# Comparing minibinder variants against a Porphyromonas protein

The target is a sensory transduction regulator from Porphyromonas.

Target sequence: MSLFDRFTKKENKTFAPSSVLPAIIETLNQAGYKAQRDTDVCVVYDDDGLYCYFWYSERDPEFLLAQVCFQRETIPTGSELLLHQVCAKVNASQKAGKAYIDEKGDLMLTVEALIPSGSPIDRLALHMAKALAAATAFFYFTYRDLTGDKTE

Starting binder: KIELLYEILKDYDLSDTDRSEVEDMIAELEANKVGGEVDDKIIIDVLMRASWYMSNDTTVLIYEQLFPGFLRLALGAN

Modelled complex:
Amino acid sequence: MSLFDRFTKKENKTFAPSSVLPAIIETLNQAGYKAQRDTDVCVVYDDDGLYCYFWYSERDPEFLLAQVCFQRETIPTGSELLLHQVCAKVNASQKAGKAYIDEKGDLMLTVEALIPSGSPIDRLALHMAKALAAATAFFYFTYRDLTGDKTE
Amino acid sequence: KIELLYEILKDYDLSDTDRSEVEDMIAELEANKVGGEVDDKIIIDVLMRASWYMSNDTTVLIYEQLFPGFLRLALGAN
Repeated sequence: MSLFDRFTKKENKTFAPSSVLPAIIETLNQAGYKAQRDTDVCVVYDDDGLYCYFWYSERDPEFLLAQVCFQRETIPTGSELLLHQVCAKVNASQKAGKAYIDEKGDLMLTVEALIPSGSPIDRLALHMAKALAAATAFFYFTYRDLTGDKTE
Repeated sequence: KIELLYEILKDYDLSDTDRSEVEDMIAELEANKVGGEVDDKIIIDVLMRASWYMSNDTTVLIYEQLFPGFLRLALGAN
């Protein structure tokens, strides 16, 4: 074992691709999110009753995605144009969060991160979860305000 | 709800930057009282503007304290 190998081992927070999702699960659970493996490429976690997802594939090891999806049927009534306008407001105003309407008409909120070797995946996942929650809240309040909806 | 922001300043160990932003939010909300109250729409607008200058951790904390539980209910739980 060379001295160089010893210094490389001291970077124990560097996560091999196979360890990324397990590390996210562990960190999210320590923070109280009730995270579990959903598939080979996906972790589901609970953010105060909202089910959110982390997606990661070893075939694209430097990309990490956090997302939540709201089916169009669950969004209070309003015009389709208004939904796109609120997405644009999220995209212009929120740090790291992104919103769009997918091909099925569902609302997608995402946080995307490029994670080169040595990225602190555990800390990053916590930041991504908070950014996702902030963007979701921003979307909801902006949409509610513009529709005049007082359903709270 | 302004009282809840005072409680956040008292009960949580915020960074200096985040603390300053919450104090600025309180000052703006106090200036916008009508009949001793501030409309929720104004509170939300102030928070949305302030969120650029605060960590997402503090922003989410404020949403959770001022509007508890609504996030999981608001977009799909009616």

Every structure and binding outcome here is computed, not measured.

## 1. Binder position 70

Does phenylalanine 70 to leucine strengthen the starting binder's hold on the target?

Prediction: No, binding gets weaker. Phe70, in helix 5, rests against target Phe141, and the leucine variant cannot be placed reliably. The starting binder remains the template, the best design so far, which each variant modifies and must beat to replace.

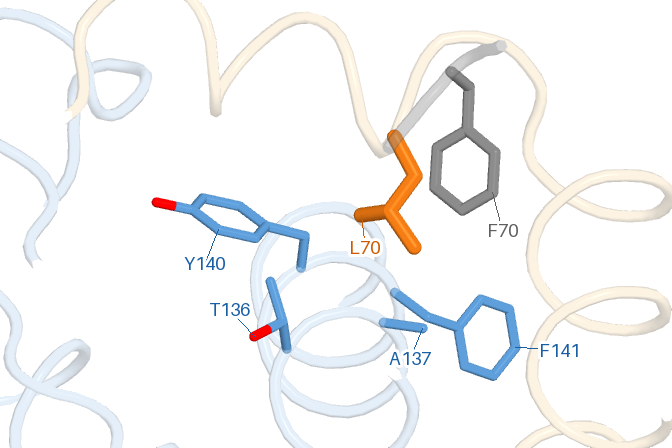
Phenylalanine 70 (gray) to leucine (orange), with target Tyr140 and Phe141 in blue. Only one of the repeated predictions is pictured each time, with dashes for its possible hydrogen bonds; the description keeps to bonds found in a majority of the models.

## 2. Binder position 70

Might the phenylalanine 70 to alanine variant bind more poorly?

Prediction: Yes, poorer binding is expected. Its placement is uncertain, but alanine, like leucine, removes the ring that meets target Phe141, suggesting that aromatic packing matters here.

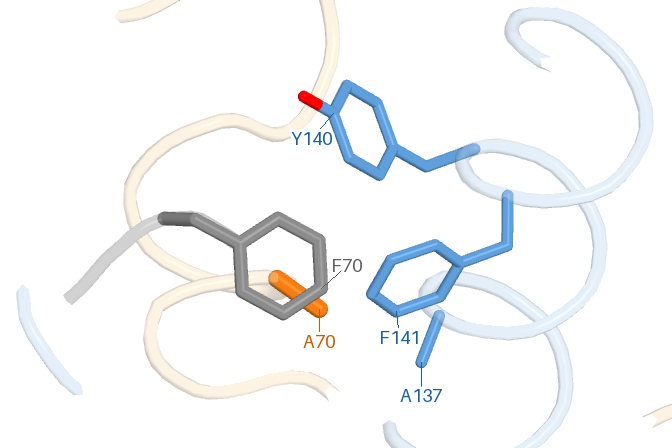
Phenylalanine 70 to alanine, with target Ala137, Tyr140 and Phe141.

## 3. Binder position 60

True or false: valine 60 to tryptophan would cost some binding.

Prediction: True, binding is reduced. Val60, in helix 4, fits against target Lys130, Ala133 and Ala134. No dependable complex emerges with tryptophan, which may be too bulky for this spot.

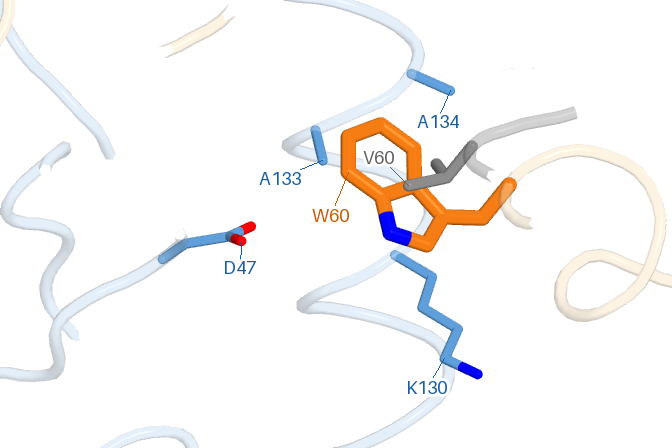
Valine 60 to tryptophan, with target Lys130, Ala133 and Ala134.

## 4. Binder position 56

Is binding worse or better with asparagine 56 to phenylalanine?

Prediction: Worse. Asn56, early in helix 4, lies against target Lys130 and Ala131. A large ring may crowd that helical surface, though the variant's contacts are unresolved.

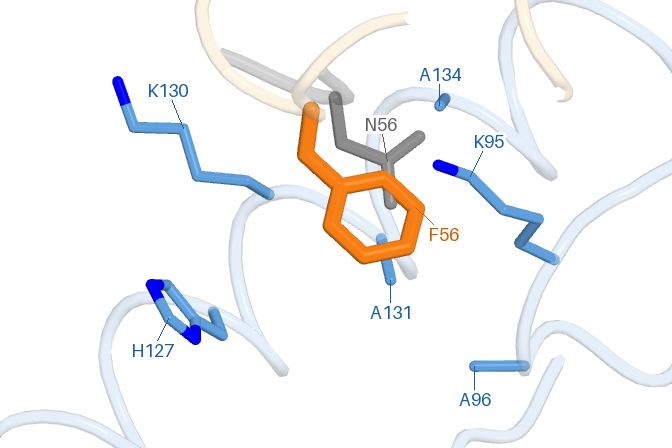
Asparagine 56 to phenylalanine, with target Lys130 and Ala131.

## 5. Binder position 76

Does glycine 76 to asparagine favour or disfavour binding?

Prediction: It favours binding, and this variant becomes the template. Either loop residue only grazes target Thr74, so local contacts do not explain the gain.

Elsewhere, binder Asp40 gains a salt bridge with target Arg144, and binder Ser51 a backbone hydrogen bond to target Lys95. Binder Val60 and Leu75 lose contact with target Ala134 and Phe70, respectively.

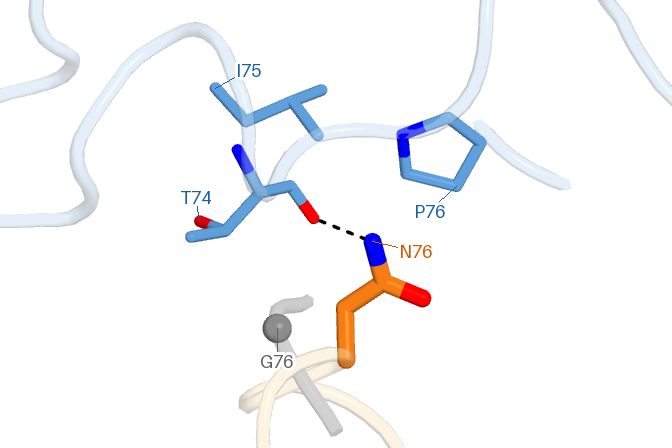
Glycine 76 to asparagine, with target Thr74, Ile75 and Pro76.

## 6. Binder position 72

Which binds more strongly, the arginine 72 to asparagine variant or the template?

Prediction: The template. Its Arg72, in helix 5, touches target Asp48 and forms a salt bridge with it. The variant has no clear placement, plausibly because short, neutral asparagine cannot supply that charge pair.

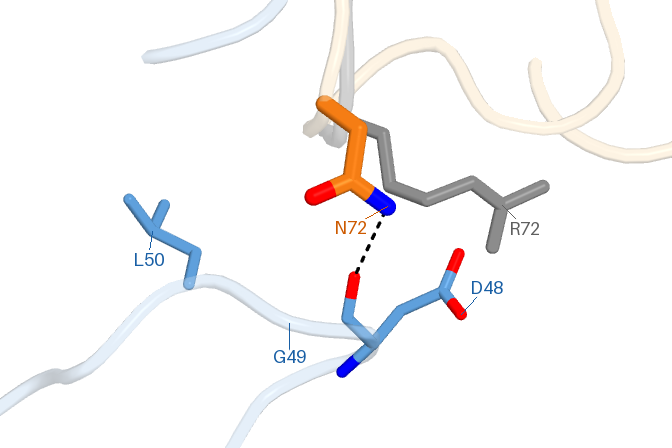
Arginine 72 to asparagine, with target Asp48 and Leu50.

## 7. Binder position 44

Does isoleucine 44 to tyrosine strengthen the binder's hold?

Prediction: No, binding gets much weaker. Ile44, in helix 3, nestles against target Phe138 and Phe141. Tyrosine yields no trustworthy arrangement; its length and polar hydroxyl may fit poorly beside these rings.

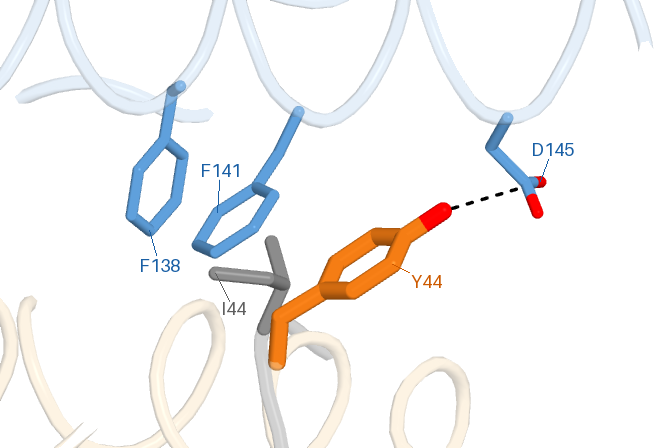
Isoleucine 44 to tyrosine, with target Phe138, Phe141 and Asp145.

## 8. Binder position 67

Might the phenylalanine 67 to glutamate variant bind more poorly?

Prediction: Yes, it should bind less well. Phe67 reaches from a loop to target Phe141. Glutamate's contacts are uncertain, but a carboxylate is probably a poor partner for that nonpolar ring.

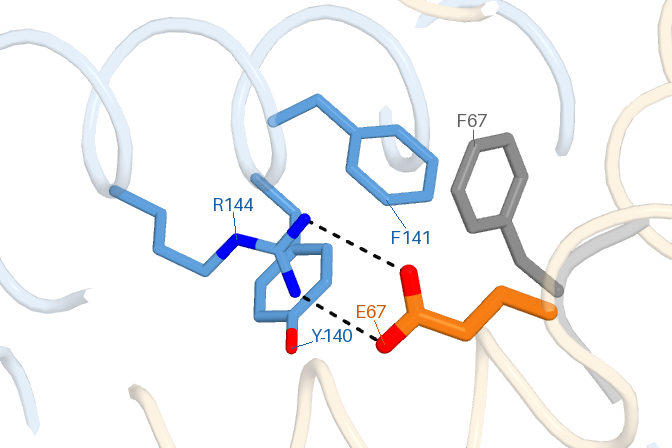
Phenylalanine 67 to glutamate, with target Phe141 and Arg144.

## 9. Binder position 56

True or false: asparagine 56 to phenylalanine would cost binding now that the template carries Asn76.

Prediction: True, binding falls again. Asn56 still meets target Lys130 and Ala131, and phenylalanine again leaves the complex ill defined. The loop mutation apparently makes no room for a ring here.

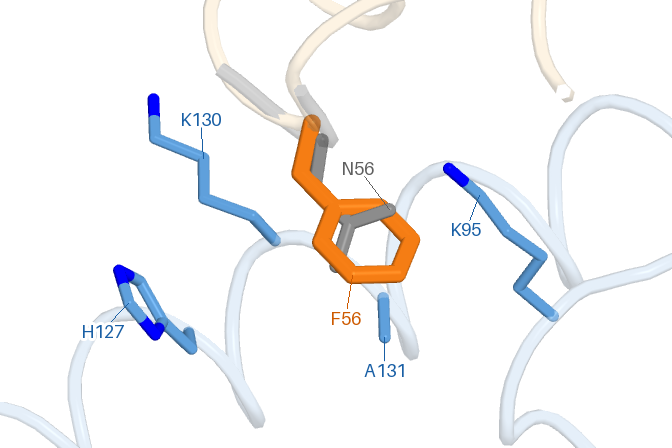
Asparagine 56 to phenylalanine, with target His127, Lys130 and Ala131.

## 10. Binder position 57

Is binding worse or better with aspartate 57 to isoleucine?

Prediction: Far worse. Asp57, in helix 4, only brushes target Lys130, and the variant lacks a reliable placement, so contacts alone do not explain the large drop. Lost attraction to the positive lysine may contribute.

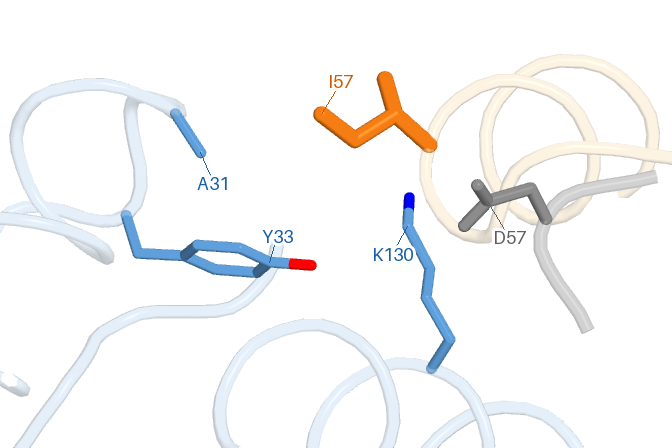
Aspartate 57 to isoleucine, overlaid on the template's pose, with target Tyr33 and Lys130.

## 11. Binder position 56

Does asparagine 56 to tyrosine favour or disfavour binding?

Prediction: It disfavours binding. Asn56's packing against target Lys130 and Ala131 gives way to an uncertain arrangement. Tyrosine fares like phenylalanine despite its hydroxyl, which points to ring size as the likely problem.

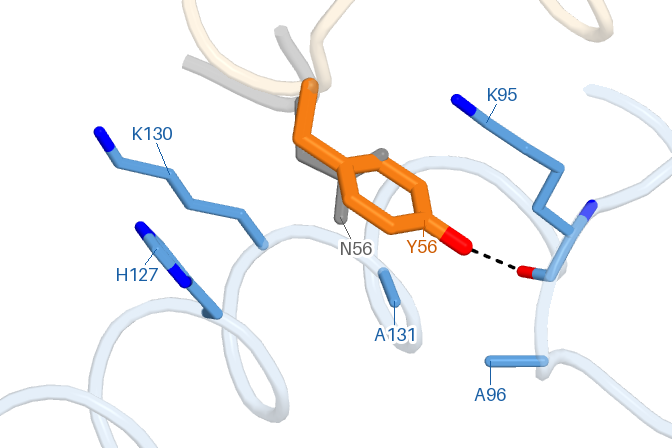
Asparagine 56 to tyrosine, with target Lys130 and Ala131.

## 12. Binder position 74

Which binds more strongly, the alanine 74 to valine variant or the template?

Prediction: Neither; they look equivalent, so Ala74 stays. In helix 5, alanine touches target Tyr140, while valine also reaches target Phe70 and Thr136. Binder Leu71 loses its own contact with that threonine, perhaps cancelling the benefit.

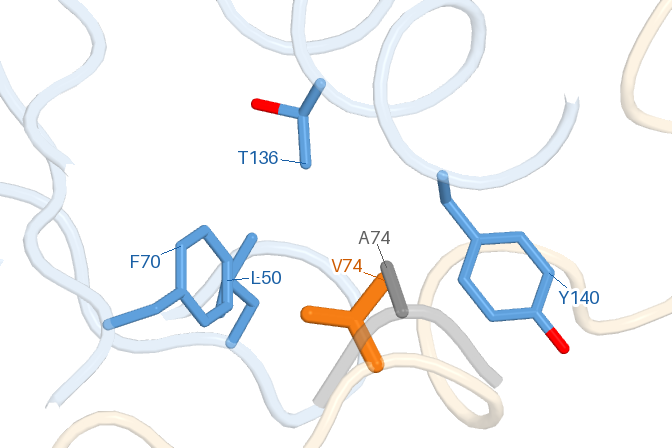
Alanine 74 to valine, with target Phe70, Thr136 and Tyr140.

## 13. Binder position 78

Does asparagine 78 to serine strengthen the binder's hold?

Prediction: No, binding stays roughly where it was, and Asn78 is kept. This terminal residue has no lasting target contact, whereas serine touches target Thr74 and their backbones share a hydrogen bond. Restraining a mobile chain end may cost what the bond gains.

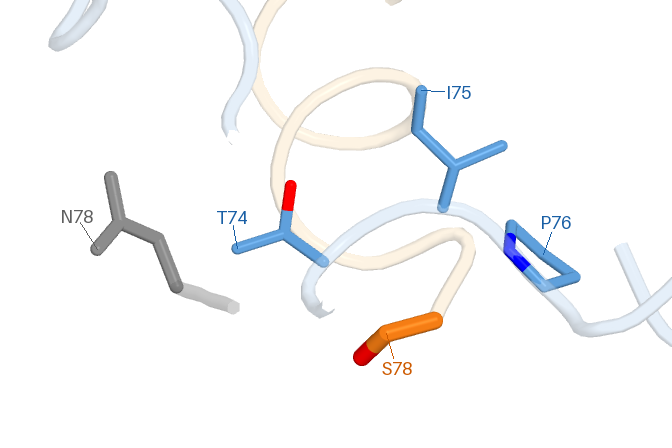
Asparagine 78 to serine, with the template overlaid on the new pose beside target Thr74.

## 14. Binder position 60

Might the valine 60 to aspartate variant bind more poorly?

Prediction: Yes, much poorer binding is expected. Val60 leans on target Lys130. Aspartate could in principle pair with lysine, yet no convincing complex forms. Together with the tryptophan result, this suggests a need for compact, nonpolar packing.

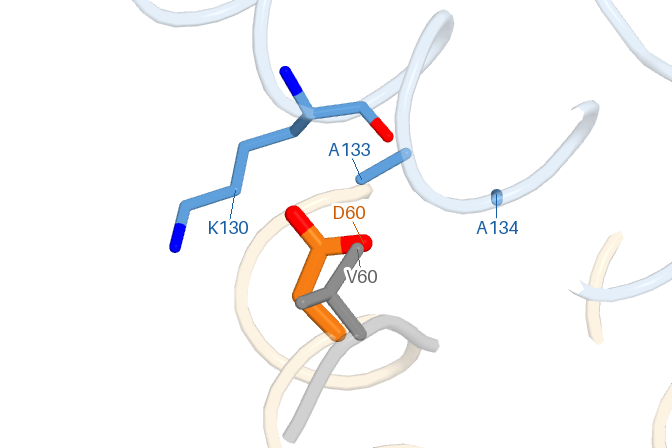
Valine 60 to aspartate, overlaid on the template's pose, with target Lys130, Ala133 and Ala134.

## 15. Binder position 63

True or false: tyrosine 63 to lysine would cost some binding.

Prediction: True, and the loss is large. Tyr63, in helix 4, covers target Ala134, Ala137 and Phe141. Lysine's position is unresolved, but burying a charge on this nonpolar patch is probably costly.

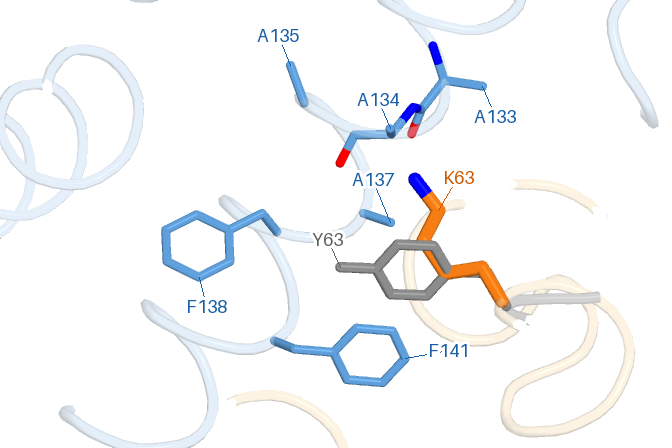
Tyrosine 63 to lysine, overlaid on the template's pose, with target Ala134, Ala137 and Phe141.

## 16. Binder position 71

Is binding worse or better with leucine 71 to lysine?

Prediction: Worse. Leu71, in helix 5, contacts target Asp47, Ala133 and Thr136. The lysine variant finds no definite placement despite the nearby acid, suggesting that leucine's packing outweighs a possible charge pair.

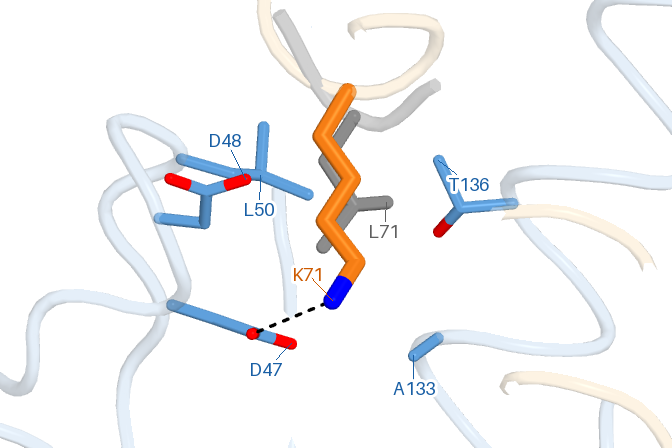
Leucine 71 to lysine, with target Asp47, Ala133 and Thr136.

## 17. Binder position 63

Does tyrosine 63 to leucine favour or disfavour binding?

Prediction: It favours binding, and Leu63 joins Asn76 in the template. Leucine keeps the contact with target Ala137 but exchanges target Ala134 and Phe141 for Phe138. Binder Leu47 and Ser51 also reach that ring, while binder Ile44 leaves it.

Binder Ser51 trades its backbone hydrogen bond to target Lys95 for a hydrogen bond to target Gln94, and binder Asp40 loses its salt bridge. A smaller side chain that, unlike lysine, is nonpolar may let the helices settle more snugly.

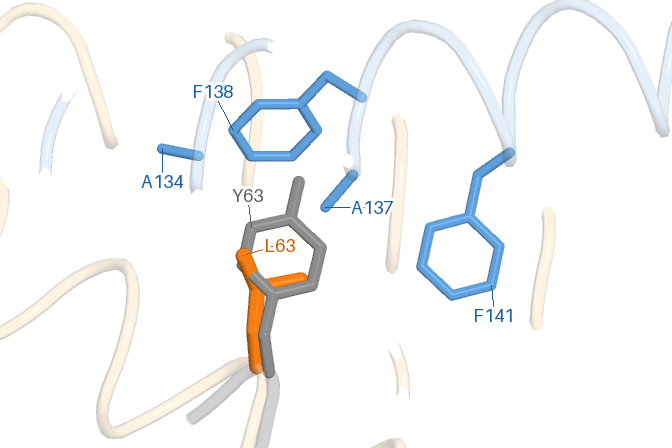
Tyrosine 63 to leucine, with target Ala137, Phe138 and Phe141.

## 18. Binder position 56

Which binds more strongly, the asparagine 56 to proline variant or the template?

Prediction: The variant appears far stronger and becomes the template. Proline touches target Lys130 and Ala131, just as asparagine does. Compact and rigid, it may steady the start of helix 4 without the bulk of an aromatic ring.

Binder Ser51 and Trp52 gain hydrogen bonds to the backbone of target Ser93, and binder Ile44 regains target Phe138. Binder Ser51, Leu63 and Phe67 lose packing against target Phe138, Ala137 and Phe141, respectively.

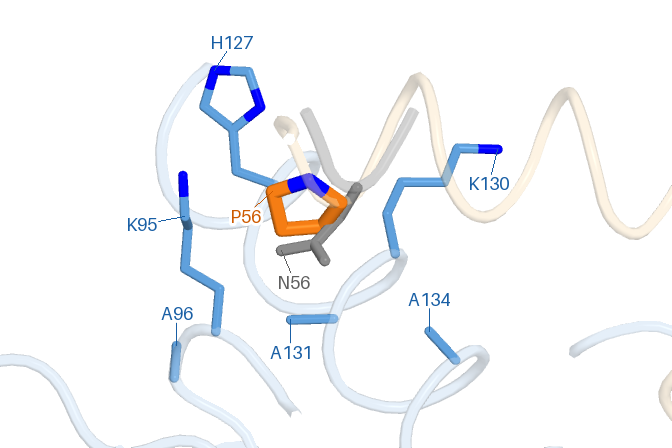
Asparagine 56 to proline, with target Lys95, Lys130 and Ala131.

## What this target wants

The best design carries Pro56, Leu63 and Asn76, and is predicted to bind far better than the start, with a confidently modelled interface.

Final binder: KIELLYEILKDYDLSDTDRSEVEDMIAELEANKVGGEVDDKIIIDVLMRASWYMSPDTTVLILEQLFPGFLRLALNAN

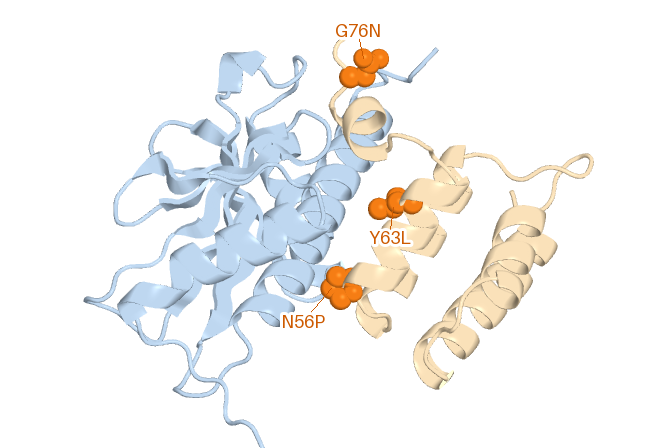
The final complex, with the target pale blue, the binder pale orange and the mutated side chains as orange spheres.

The predictions favour nonpolar coverage of the target helix from Lys130 to Phe141. On the binder, that means aliphatic Ile44, Val60, Leu63 and Leu71, aromatic Phe70 and compact Pro56. Binder Leu47, Met48, Leu73 and Leu75 add packing, though no variant tests them.

Polar contacts complete the modelled interface: binder Arg72 pairs with target Asp48, binder Asp57 hydrogen-bonds to target His127, and binder Ser51, Trp52 and Met54 hydrogen-bond along target Ser93 to Lys95. Asparagine is preferred to glycine at binder position 76, for unclear reasons.

In the binder, the predictions disfavour aromatic bulk at 44, 56 and 60, acids at 60 and 67, and lysine at 63 and 71. They also favour keeping the ring at 70 and the charges at 57 and 72.